Mutating a minibinder against the L-rhamnose operon regulatory protein

The target is the L-rhamnose operon regulatory protein of Enterobacteriaceae, possibly a single domain of it: MNQSVLQQVRQLVGLMERAGDGMDAPAVANREILFMQLLVLLRRSSLMEGATNNDAKLNQLMAWLEDHFAEEVCWEAVAEQFSLSLRTLHRQLKQHTGLTPQRYLNRLRLIKARIYCAIAIIA

The starting binder has 82 residues: QSFLAALLKEVKKAFKIFKKAVEKSGIGTFFSKENLKLIEKILEKAEKKAEEDPDEDEEEILKLIGSLGDFYPEAIANARSQ

The site is largely helical. The target offers hydrophobic side chains, including L6, M16, F35, M36, L39 and L42, alongside the charged R10, E17, R31, E32 and R43. The binder meets them with its first helix, the following loop and its third helix. Every structure and outcome here comes from computation, and none from an experiment. Each variant is made from and compared with the working design, the best so far, and mutations always refer to the binder.

A21→W with F30→L is predicted to be tolerated, with no clear gain. The tryptophan keeps the target's R31 but trades its V28 for D21. In the loop, leucine loses the target's I111 while still lying against E32 and M36. The hydrogen bond to E32 survives, as is reasonable for a bond made by the backbone.

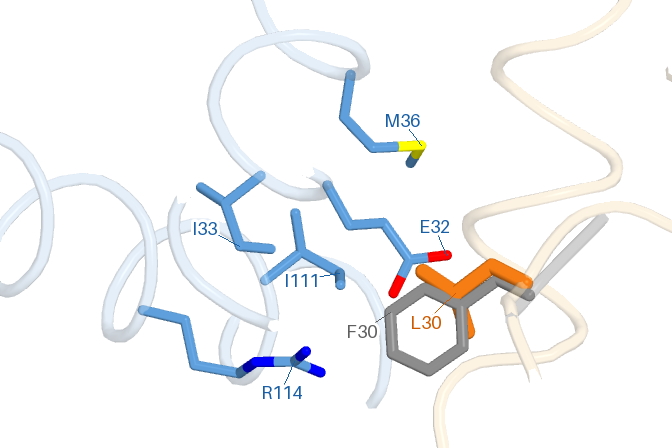
F30→L, with the old side chain in gray, the new in orange, and target E32, I33, M36, I111 and R114 in blue. The close-ups each come from a single predicted structure, whose polar contacts are dashed; some don't hold up in repeat predictions, and the text doesn't count them.

Y72→D leaves the modelled interaction about as strong as before. Tyrosine lies against the target's M36, L39 and V40 and hydrogen-bonds to its E66. Aspartate instead forms a salt bridge with target R43, and the binder shifts. The new charge pair may offset the lost packing.

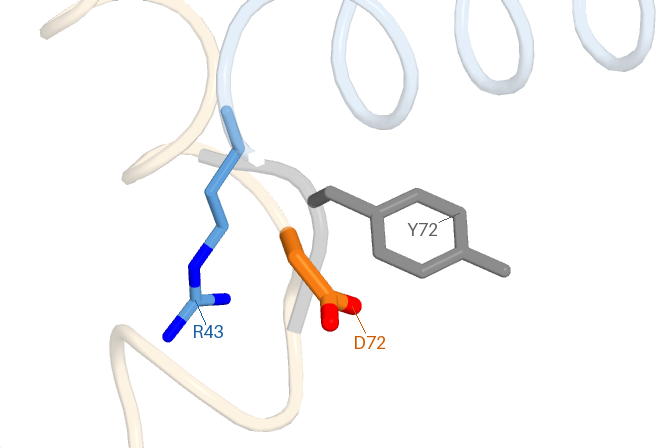
Y72→D beside target R43, with the old binder overlaid on the new pose.

The predicted effect of D70→S is neutral. The salt bridge to the target's R43 gives way to a glancing contact, suggesting that this pair contributes little overall. Charged groups must shed water to pair up, which can cancel much of the benefit.

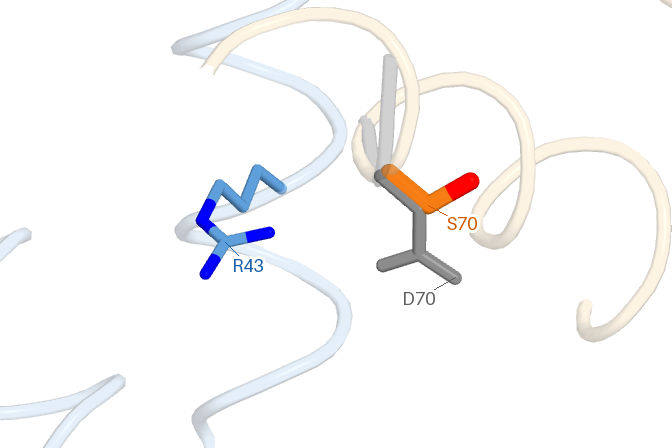
D70→S beside target R43.

L7→F is neither favored nor disfavored by the calculation. Leucine touches the target's L6 and V9, whereas the ring reaches M1, V5, L6 and L42. Binder A6 and V11 meanwhile lose their contacts with target L6 and L42, so the extra bulk seems only to redistribute the packing.

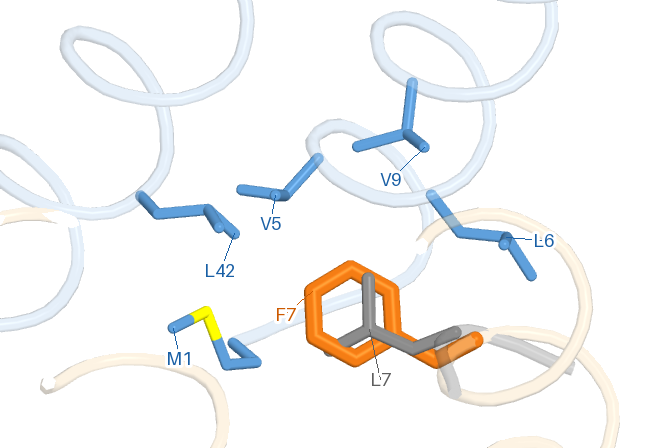
L7→F among target M1, V5, L6, V9 and L42.

Together, K13→R and Y72→F make no real difference to the modelled interaction. Arginine preserves the positive charge and the salt bridge to the target's E17. Phenylalanine lacks the hydroxyl that bonds to target E66, but retains the hydrophobic contacts and adds L108. That hydrogen bond appears dispensable.

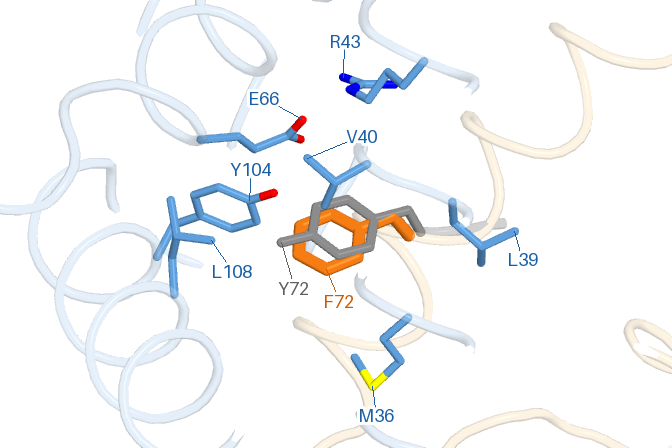
Y72→F with target residues including M36, L39, V40, E66 and L108.

K13→N with I76→D is predicted to be tolerated. Asparagine gives up the salt bridge to target E17, and aspartate holds none of isoleucine's contacts with the target's M36, Y104, R107, L108 and I111. Binder I17, F18 and S25 gain some packing, but the contacts do not readily explain why such losses cost so little.

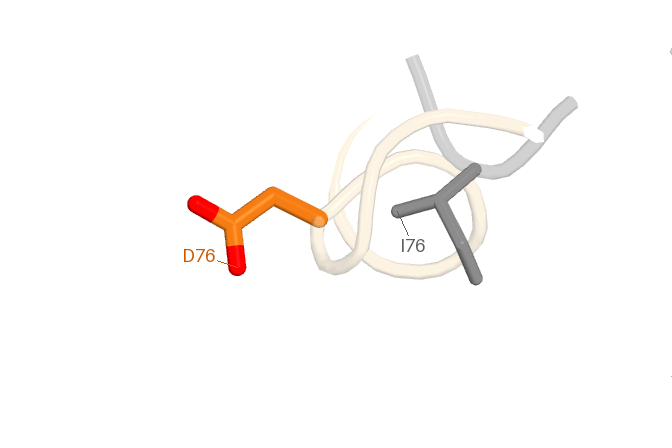
I76→D, with the old binder overlaid on the new pose and no target residue near enough to draw.

A variant with L7→A is expected to bind about as well as the working design. Alanine lets go of the target's L6 and V9 and touches its M1. Since both shrinking and enlarging this side chain are neutral, the position probably needs no exact fit.

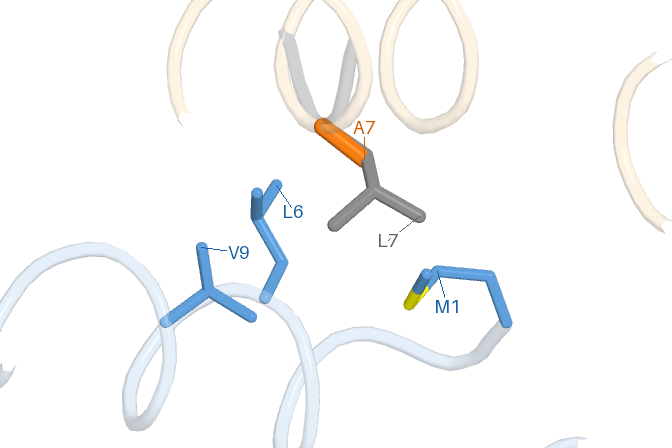
L7→A near target M1, L6 and V9.

For A6→K with F15→Y, the predicted effect is again neutral. Lysine rests on the target's L6 as alanine did, plausibly through its hydrocarbon stem. Tyrosine keeps an aromatic ring against target F35, so the packing changes little.

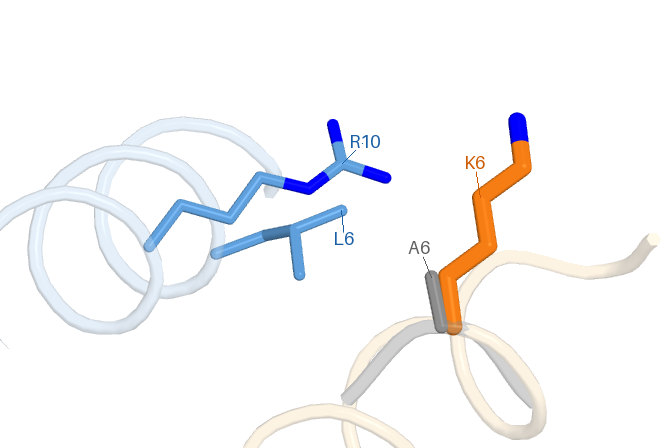
A6→K near target L6 and R10.

The calculation is indifferent to A21→S with L62→K. Serine adds a hydrogen bond to the target's R31 but loses its V28, perhaps an even trade. Position 62 has no steady partner as leucine, and as lysine only grazes the target's M1 and E49. The starting sequence remains the working design.

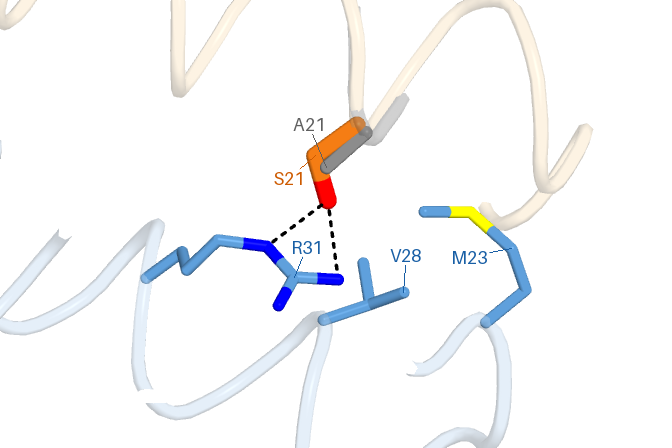
A21→S with target M23, V28 and R31.

With K24→E and I76→V, the modelled interaction gets stronger. Glutamate settles against the target's M23, which lysine only brushed, and binder S25 joins it. Valine keeps the target's Y104, R107 and L108 while releasing M36 and I111. Closer packing around M23 may help, although the S25 contact also appears in neutral variants. Neither mutation is tested alone, so neither can take the credit. Both enter the working design.

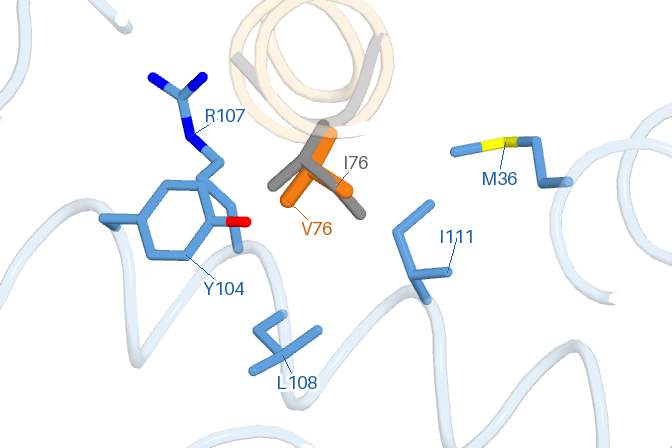
I76→V among target M36, Y104, R107, L108 and I111.

The variant carrying F18→Y and I65→Y is expected to be a weaker binder. Binder Y18 still lies against the target's E32 and F35 and gains a hydrogen bond to E32. Binder Y65, however, hardly reaches target L42, where isoleucine packed. Poorer hydrophobic contact there is a plausible cause, but either tyrosine could be responsible, and both are dropped.

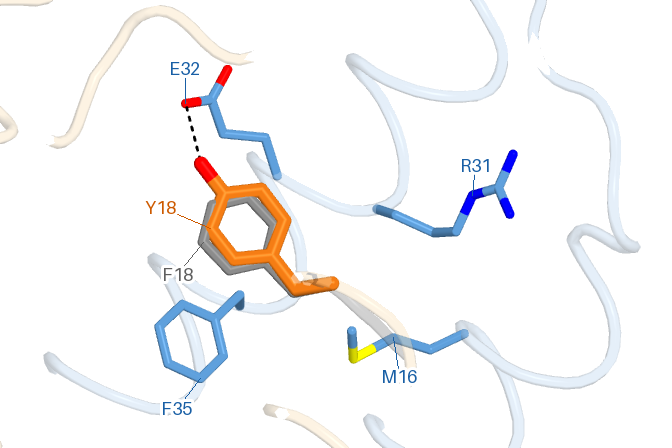
F18→Y with target M16, R31, E32 and F35.

F30→Y with P73→D has a neutral predicted effect. Tyrosine retains the backbone hydrogen bond to target E32 but loses the packing against E32, M36 and I111. Aspartate replaces proline's contacts with the target's R43 and M62 by a salt bridge to R43. The binder shifts, and gains and losses may cancel.

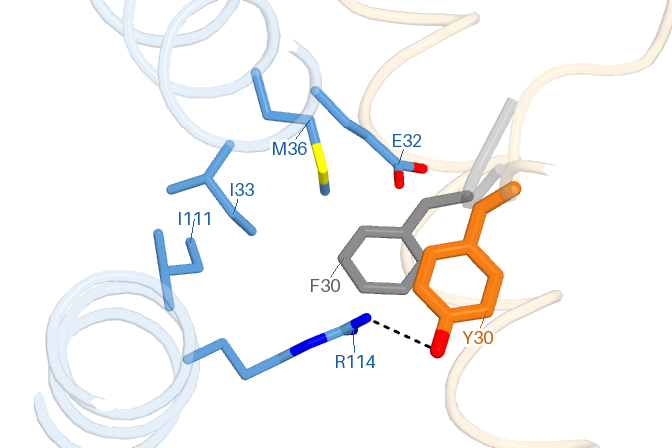
F30→Y with target E32, I33, M36, I111 and R114.

P73→D alone is predicted to be tolerated, without benefit. The salt bridge to target R43 forms again and the binder again moves, with its T29 losing a hydrogen bond to target E32. Comparison with the previous variant suggests that F30→Y is itself close to neutral.

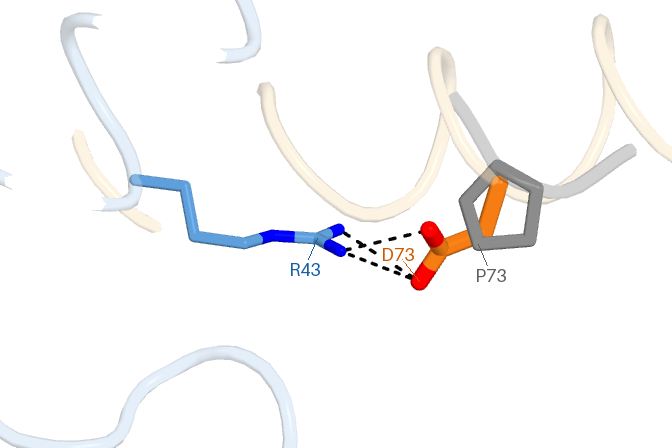
P73→D beside target R43, with the old binder overlaid on the new pose.

F18→N is predicted to be advantageous and joins the working design. Asparagine touches the same target residues as phenylalanine, E32 and F35. Elsewhere, binder V11, I17 and V22 gain contacts with the target's L38, E17 and E32, respectively, while packing on target V28 and a hydrogen bond from binder T29 to E32 are lost. A smaller polar side chain may suit the neighboring charge and let the first helix settle differently. This would fit the lack of benefit from the variant with bulky Y18, though that one carries a second mutation.

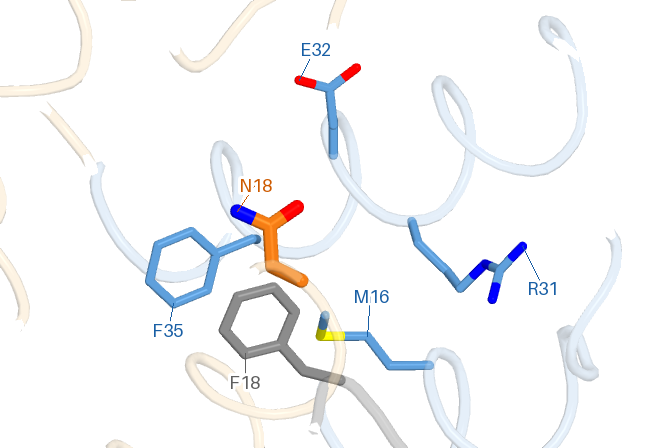
F18→N with target M16, R31, E32 and F35.

On this new background, P73→D leaves the modelled interaction essentially unchanged. Proline now only skims the target's R43. Aspartate makes a salt bridge to it, but binder D70 loses its own, so one acid apparently substitutes for the other.

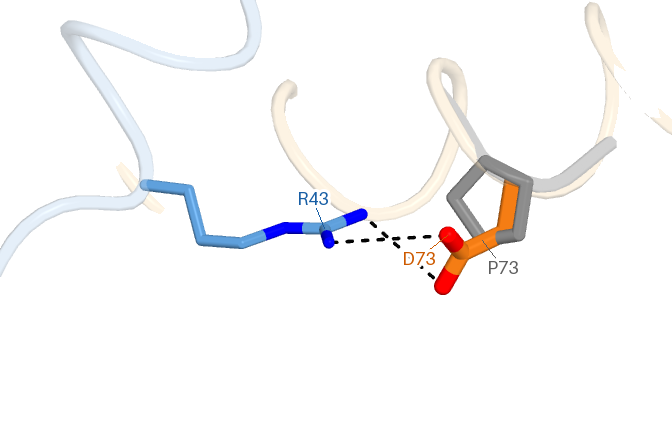
P73→D and target R43, with the old binder superimposed on the new pose.

I27→Y with P73→D is expected to give neither a stronger nor a weaker binder. Tyrosine meets the target's D24 and A25 just as isoleucine does, so the larger ring finds no new partner. Aspartate once more pairs with target R43. Neither mutation is kept.

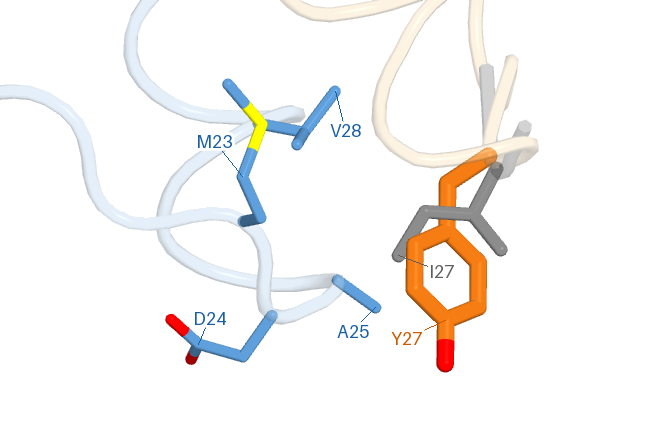
I27→Y near target M23, D24, A25 and V28, with the old binder overlaid on the new pose.

The best design overall carries F18→N, K24→E and I76→V. It has a confidently modelled interface and is expected to be a far stronger binder than the start: QSFLAALLKEVKKAFKINKKAVEESGIGTFFSKENLKLIEKILEKAEKKAEEDPDEDEEEILKLIGSLGDFYPEAVANARSQ

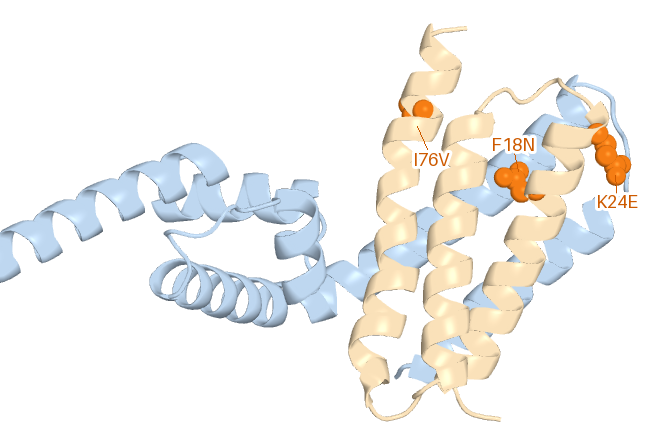
The final complex, with the target in pale blue, the binder in pale orange and the mutated side chains as orange spheres.

The predictions favor a binder that covers the target's hydrophobic surface with nonpolar side chains. Binder F3 and L7 cover target L6; V11, I65 and L68 cover L42; A14 and I17 cover M16; and F15, F30, F31 and Y72 cover the patch around F35 and M36. The backbone of binder residues 29 to 31 hydrogen-bonds to target E32, while binder E10, K13 and D70 pair with target R10, E17 and R43.

The clearest computed preference is for small, polar asparagine over phenylalanine at binder position 18. Glutamate at 24 and valine at 76 are favored as a pair, although V76 is not among the final interface contacts. Positions 7, 21, 30 and 72 accept varied side chains, and adding or removing a salt bridge to target R43 makes little predicted difference. The combination to avoid is tyrosine at both 18 and 65, which the calculation disfavors despite its added hydrogen bond.